Designing a nanobody against a Bacteroidota helix-turn-helix protein

The site on this helix-turn-helix type 11 domain-containing protein from Bacteroidota posed a mixed chemical problem. A binder had to cover a helical surface rich in charged and polar groups, together with a hydrophobic loop whose backbone was open to hydrogen bonding.

Target sequence: MQRDIIDRLSRLDHLIRIKGTGTPAQLAERLNLSERSIYDYISFMKGLGCPIKFDSYRESYFYEEDGFFVIAFFSKSKLKPLFENYSRGLND

Starting nanobody (VHH): EVQLLESGGGEVQPGGSLRLSCAASGFTFSDFAMSWYRQAPGKQREWVSVIFRDGFTDYAESVKGRFTISRDNAKNTLYLQMSSLRAEDTAVYYCVRNPLVIIDDPEALIEYWGQGTLVTVKP

In silico complex, binder last:
Amino acid sequence: MQRDIIDRLSRLDHLIRIKGTGTPAQLAERLNLSERSIYDYISFMKGLGCPIKFDSYRESYFYEEDGFFVIAFFSKSKLKPLFENYSRGLND
Amino acid sequence: EVQLLESGGGEVQPGGSLRLSCAASGFTFSDFAMSWYRQAPGKQREWVSVIFRDGFTDYAESVKGRFTISRDNAKNTLYLQMSSLRAEDTAVYYCVRNPLVIIDDPEALIEYWGQGTLVTVKP
Repeated sequence: MQRDIIDRLSRLDHLIRIKGTGTPAQLAERLNLSERSIYDYISFMKGLGCPIKFDSYRESYFYEEDGFFVIAFFSKSKLKPLFENYSRGLND
Repeated sequence: EVQLLESGGGEVQPGGSLRLSCAASGFTFSDFAMSWYRQAPGKQREWVSVIFRDGFTDYAESVKGRFTISRDNAKNTLYLQMSSLRAEDTAVYYCVRNPLVIIDDPEALIEYWGQGTLVTVKP
């Protein structure tokens, strides 16, 4: 189940990024989901901060801003070098 | 170190075919969605095709029906079969590792690009 949700989010992220989703009904058919599921996924992504809008002329969802859609946990040890390098490389 | 090495570019006549390859190393190839992009002279980079970990594929409208993306996870290789080539397909083609959606290492966010391979469709 969790793997399926991740794969669906990856496909949605792609289709939104290229502005190729179609209407909610078309997107539901393409992904073999209900329209309610599409609205739920879109609502979930918006709740995470994704700037998703719908363009009725293009008939597609799209991102208003360029960015990455990511769900992450980073250990402090994996992030520590980035913070230390940033502080040293830019200024005090 | 992540490396992406494209090959298979060259000159072809209109209507011809080419197969591009991208040899990948330095990461678990089967975990990532992979894309082809292209850049024609004087134009911006343009997405061409993507293949996801689970085999789902998608194509830019301009290449649908003519190009086929595929992957061989055992050989860590991405392919683009190009058919019915047109002058407008002339570009440098790039192999790209897409960022992952679920990550536990910031490295998986890095969008890696190959050096590119030139495809020229002659008049």

Residues are numbered sequentially along each chain, not by an antibody scheme. At the start, the binder's CDR2 lay against the helical surface around target R11 and H14, while CDR3 ran along the target loop from F68 to F74. Every structure and every gain, loss or tie described here was computed, not measured.

The first trial, D105L in the binder's CDR3, was inferior to the starting design by the score. The aspartate had only grazed target F74 and K78. The leucine variant could not be placed on the target reliably, so the contacts did not explain the loss.

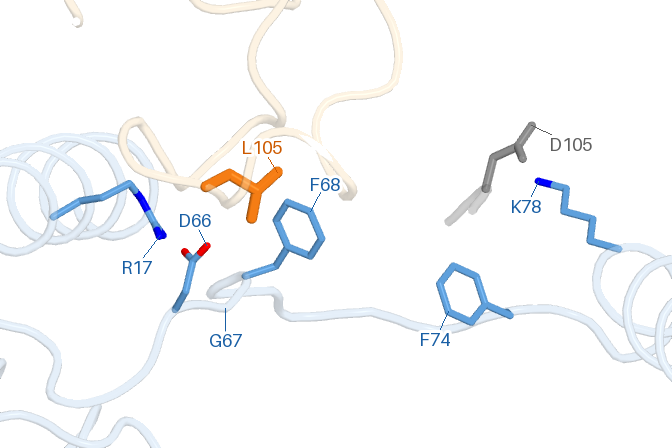
D105L laid onto the earlier pose near target F74 and K78, with the old side chain gray, the new one orange and target residues blue. Throughout, dashed lines are the polar contacts of just the one model drawn; the text follows the consensus of the predictions, so the two can differ.

R53K in CDR2 left computed binding about the same. The arginine had formed a salt bridge with target D7 while resting against the like-charged target R3. The pose with lysine was too uncertain to show whether that bridge survived, and the arginine stayed.

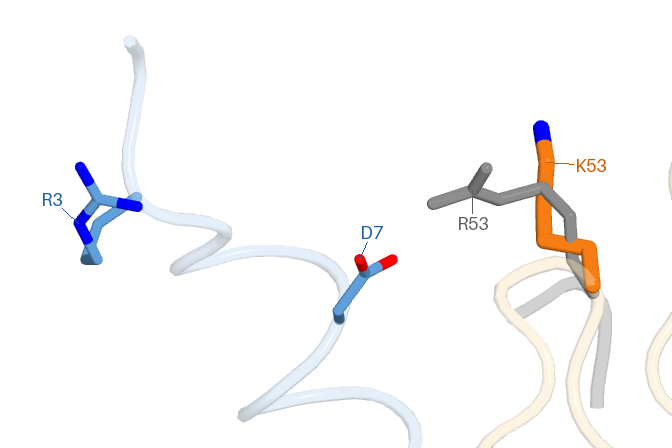
R53K beside target R3 and D7.

With I102L in CDR3, computed binding went up, making this the best design so far. Both isomers touched target I6 and I71. Since the partners were unchanged, moving the branch one carbon farther from the backbone may simply have fitted this hydrophobic patch better.

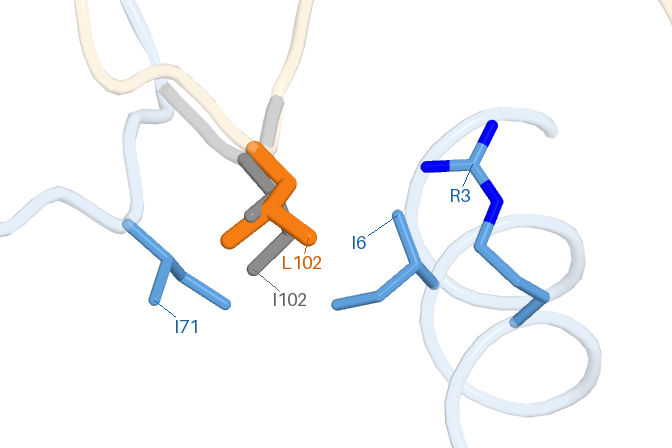
I102L with target R3, I6 and I71.

Adding P106L in CDR3 was expected to enhance affinity, and it too was carried forward. Proline had contacted target F74 and L82, whereas leucine met only F74. The gain may have come from a better fit against that ring or from freeing the backbone of proline's constraint.

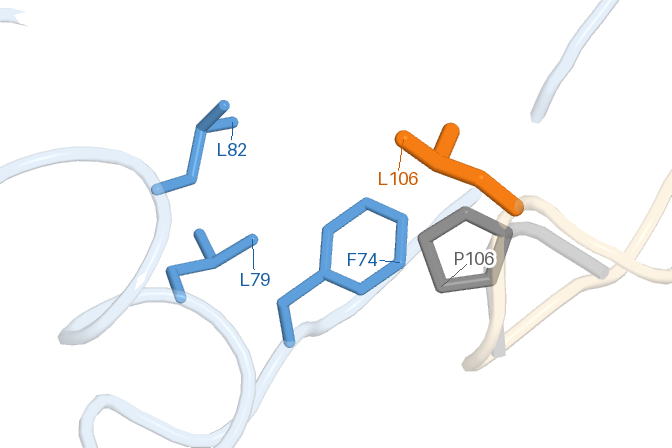
P106L near target F74, L79 and L82.

L102Y was inferior by the score to the best design so far. Tyrosine reached the same target residues as leucine, I6 and I71. A bulky ring with a polar hydroxyl presumably matched these aliphatic side chains less well, and leucine was kept.

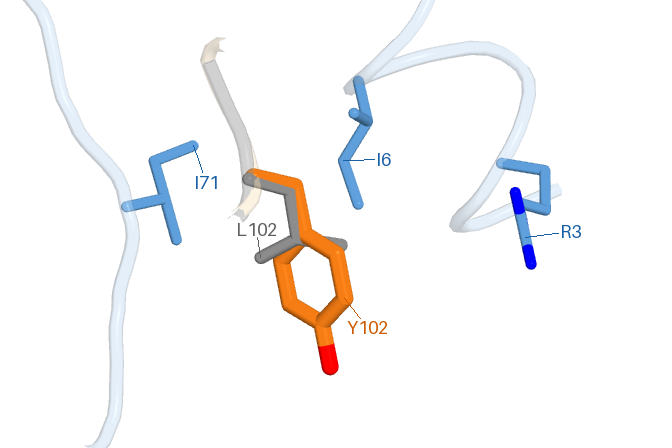
L102Y with target R3, I6 and I71.

D104I in CDR3 was expected to reduce affinity. The aspartate had held target K78 through both a salt bridge and a backbone hydrogen bond, and isoleucine kept only the latter. The cost could have been the missing charge or the arrival of a hydrophobic group beside the lysine.

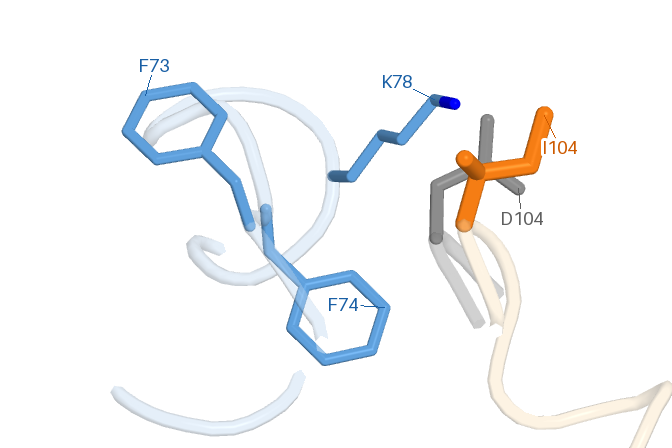
D104I beside target F73, F74 and K78.

V101I in CDR3 made no real difference to the score. Valine had nestled against target S10, F69 and I71. Isoleucine gave up the packing against I71 but added target I6, L9 and D13, and both residues made a main-chain hydrogen bond to I71. Touching more of the target brought no predicted benefit, so valine remained.

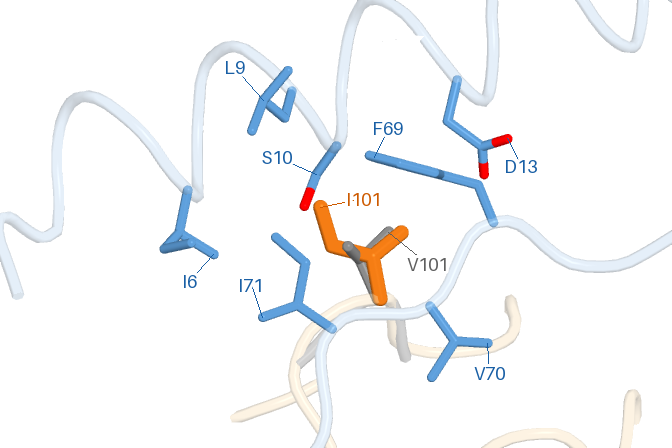
V101I among target I6, L9, S10, D13, F69 and I71.

With D104N, computed binding held steady, and the mutation was not adopted. Like isoleucine, asparagine lost the salt bridge to target K78 and kept the backbone hydrogen bond. Taken together, the two trials suggested that a small polar side chain mattered more here than the charge itself.

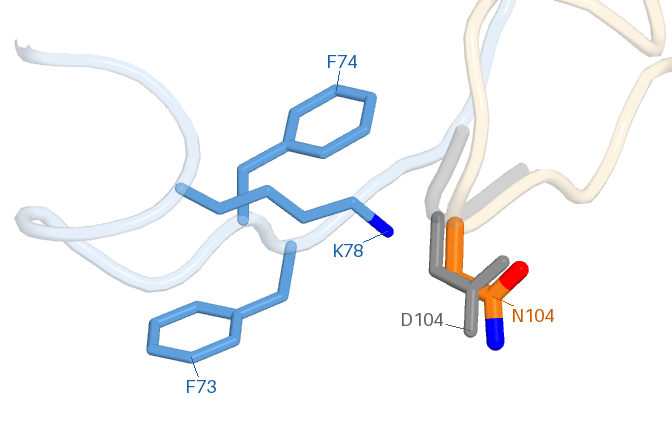
D104N beside target F73, F74 and K78.

F52E in CDR2 sent computed binding down. Phenylalanine had covered target S10, R11 and H14, while glutamate engaged only R11, forming a salt bridge. Nearby, binder R53 lost its bridge to target D7, binder D54 lost contact with D7, and binder F56 left target L31. The new ion pair apparently did not repay the disturbance around it.

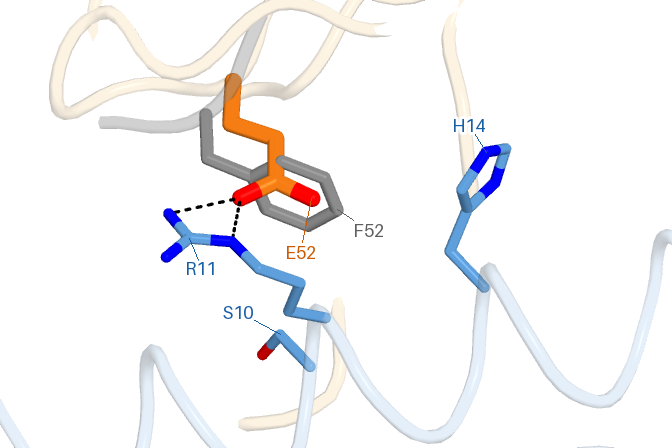
F52E facing target S10, R11 and H14.

F52L was far superior by the score and joined I102L/P106L in the best design so far. Leucine stayed against target S10 and R11 but no longer reached H14, and binder V101 stopped packing against target I71. These lost contacts did not explain so large a gain. Possibly a smaller hydrophobic group sat more comfortably against the helix than the ring had.

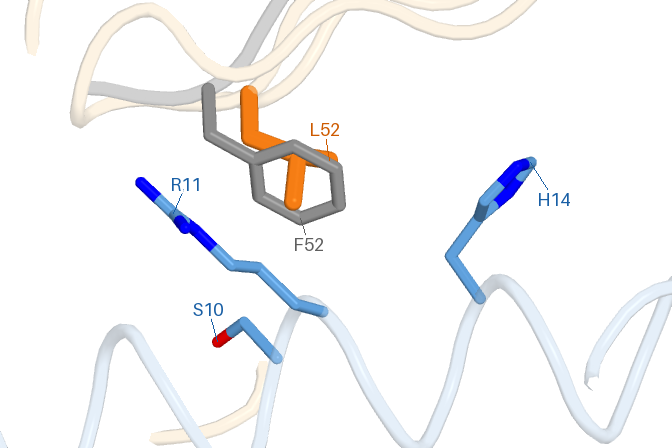
F52L facing target S10, R11 and H14.

Computed binding went down with D58P in CDR2. The aspartate had rested against target H14, hydrogen bonded to it and formed a salt bridge with target R30. Proline, which has no polar side-chain group, touched only target L15, and the binder's framework residue W47 also lost contact with H14.

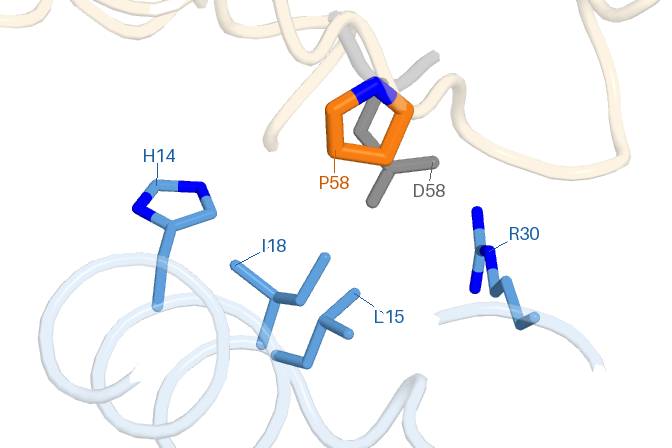
D58P among target H14, L15, I18 and R30.

D58E was expected to reduce affinity sharply. Glutamate preserved the salt bridge to target R30 but lost both the hydrogen bond and the packing with target H14, while binder V101 regained its packing against target I71. Charge alone seemed insufficient: one extra methylene probably carried the carboxylate past the point where it could serve both partners.

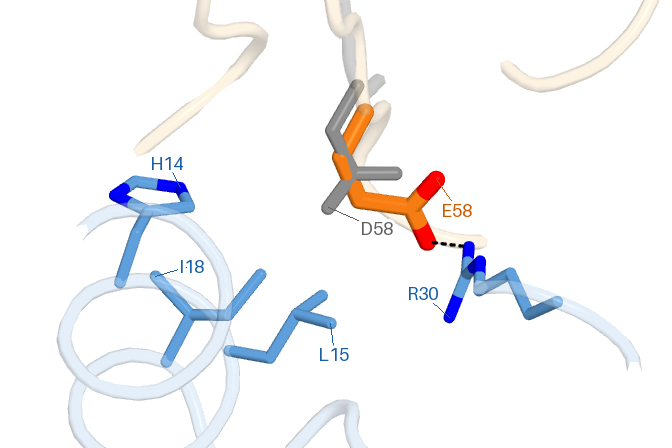
D58E among target H14, L15, I18 and R30.

D58F proved far inferior by the score. The ring leaned on target L15 and R30 but made neither of the aspartate's polar interactions. Binder W47 lost target H14 and binder L52 lost target S10, although binder V101 again packed against target I71. All three replacements had given up the hydrogen bond to H14, a likely shared cause, and D58 was retained.

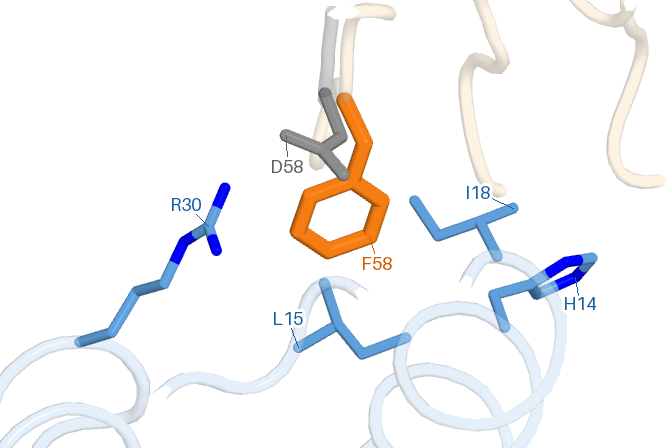
D58F among target H14, L15, I18 and R30.

L52Q lowered computed binding relative to the best design so far. Glutamine touched target S10 and R11, as leucine had, and added hydrogen bonds to their backbone. Those bonds may not have covered the cost of stripping water from an amide, which would fit the result with glutamate at this position.

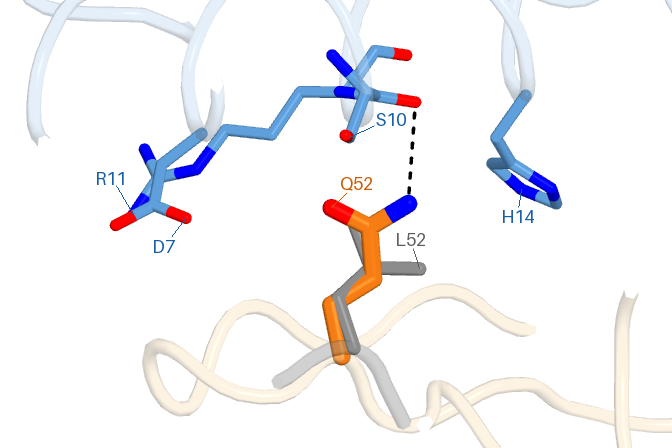
L52Q with target D7, S10, R11 and H14.

With I103F in CDR3, computed binding went down steeply. Both side chains lay against target V70, A72 and F74, and the variant kept the main-chain hydrogen bond to target I71 while adding one to F73. Nothing in those contacts accounted for the drop, though the ring may have been too bulky to lie well along the loop.

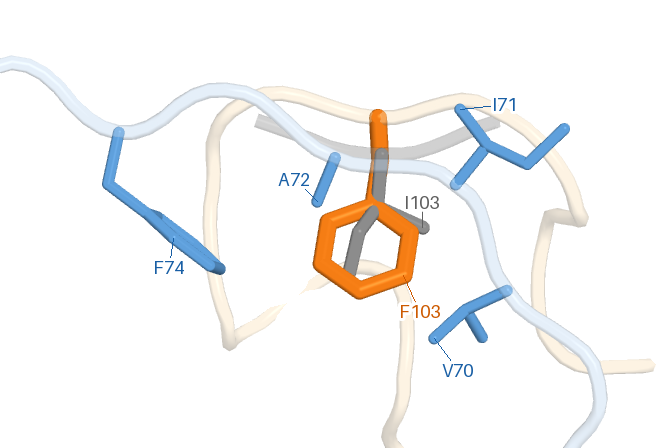
I103F against target V70, I71, A72 and F74.

D105S was level with the best design so far by the score and was not kept. Aspartate had brushed target F74 and K78, and serine brushed only F74. Given the earlier loss with leucine, this peripheral position seemed to prefer a small polar residue, charged or not.

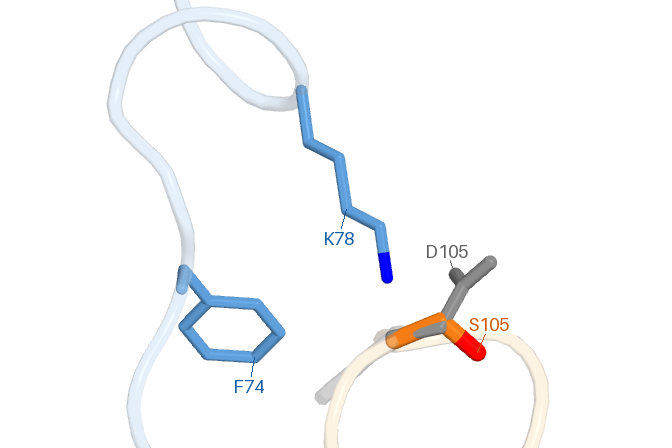
D105S near target F74 and K78.

The best design overall carried F52L/I102L/P106L. It was far superior to the start by the score, and its interface was predicted with confidence.

Final sequence: EVQLLESGGGEVQPGGSLRLSCAASGFTFSDFAMSWYRQAPGKQREWVSVILRDGFTDYAESVKGRFTISRDNAKNTLYLQMSSLRAEDTAVYYCVRNPLVLIDDLEALIEYWGQGTLVTVKP

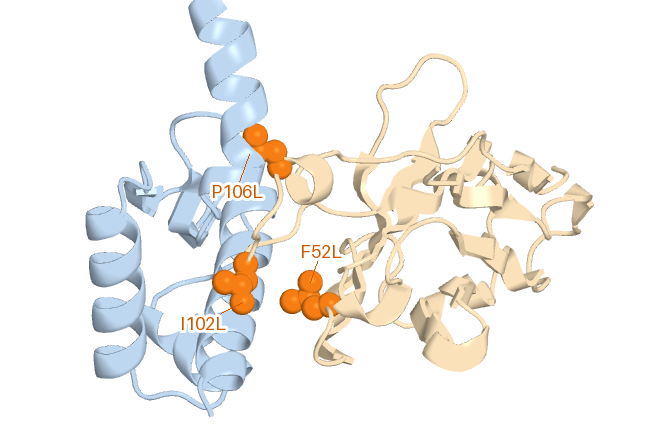
The final complex, with the target pale blue, the binder pale orange and the side chains of F52L/I102L/P106L as orange spheres.

On the target's helical surface, the predictions favored compact hydrophobic packing beside precisely placed polar groups. That meant leucine at binder position 52, against target S10 and R11, and aspartate at binder position 58, linking target H14 and R30. Binder R53 and D54 supplied salt bridges to target D7 and R11, and binder W47, V50 and F56 added packing, although the trials did not establish how much these mattered.

Along the target loop, the predictions favored a CDR3 that paired its backbone with target I71 and presented aliphatic side chains: valine or isoleucine at 101, leucine at 102 and 106, and isoleucine at 103. Binder positions 104 and 105 did best with small polar residues, and each could individually do without its charge. The changes to avoid in the binder were aromatic rings at 102 or 103, hydrophobic residues at 104 or 105, a polar or aromatic group in place of L52, and replacements of D58 that gave up target H14, even when they kept the charge.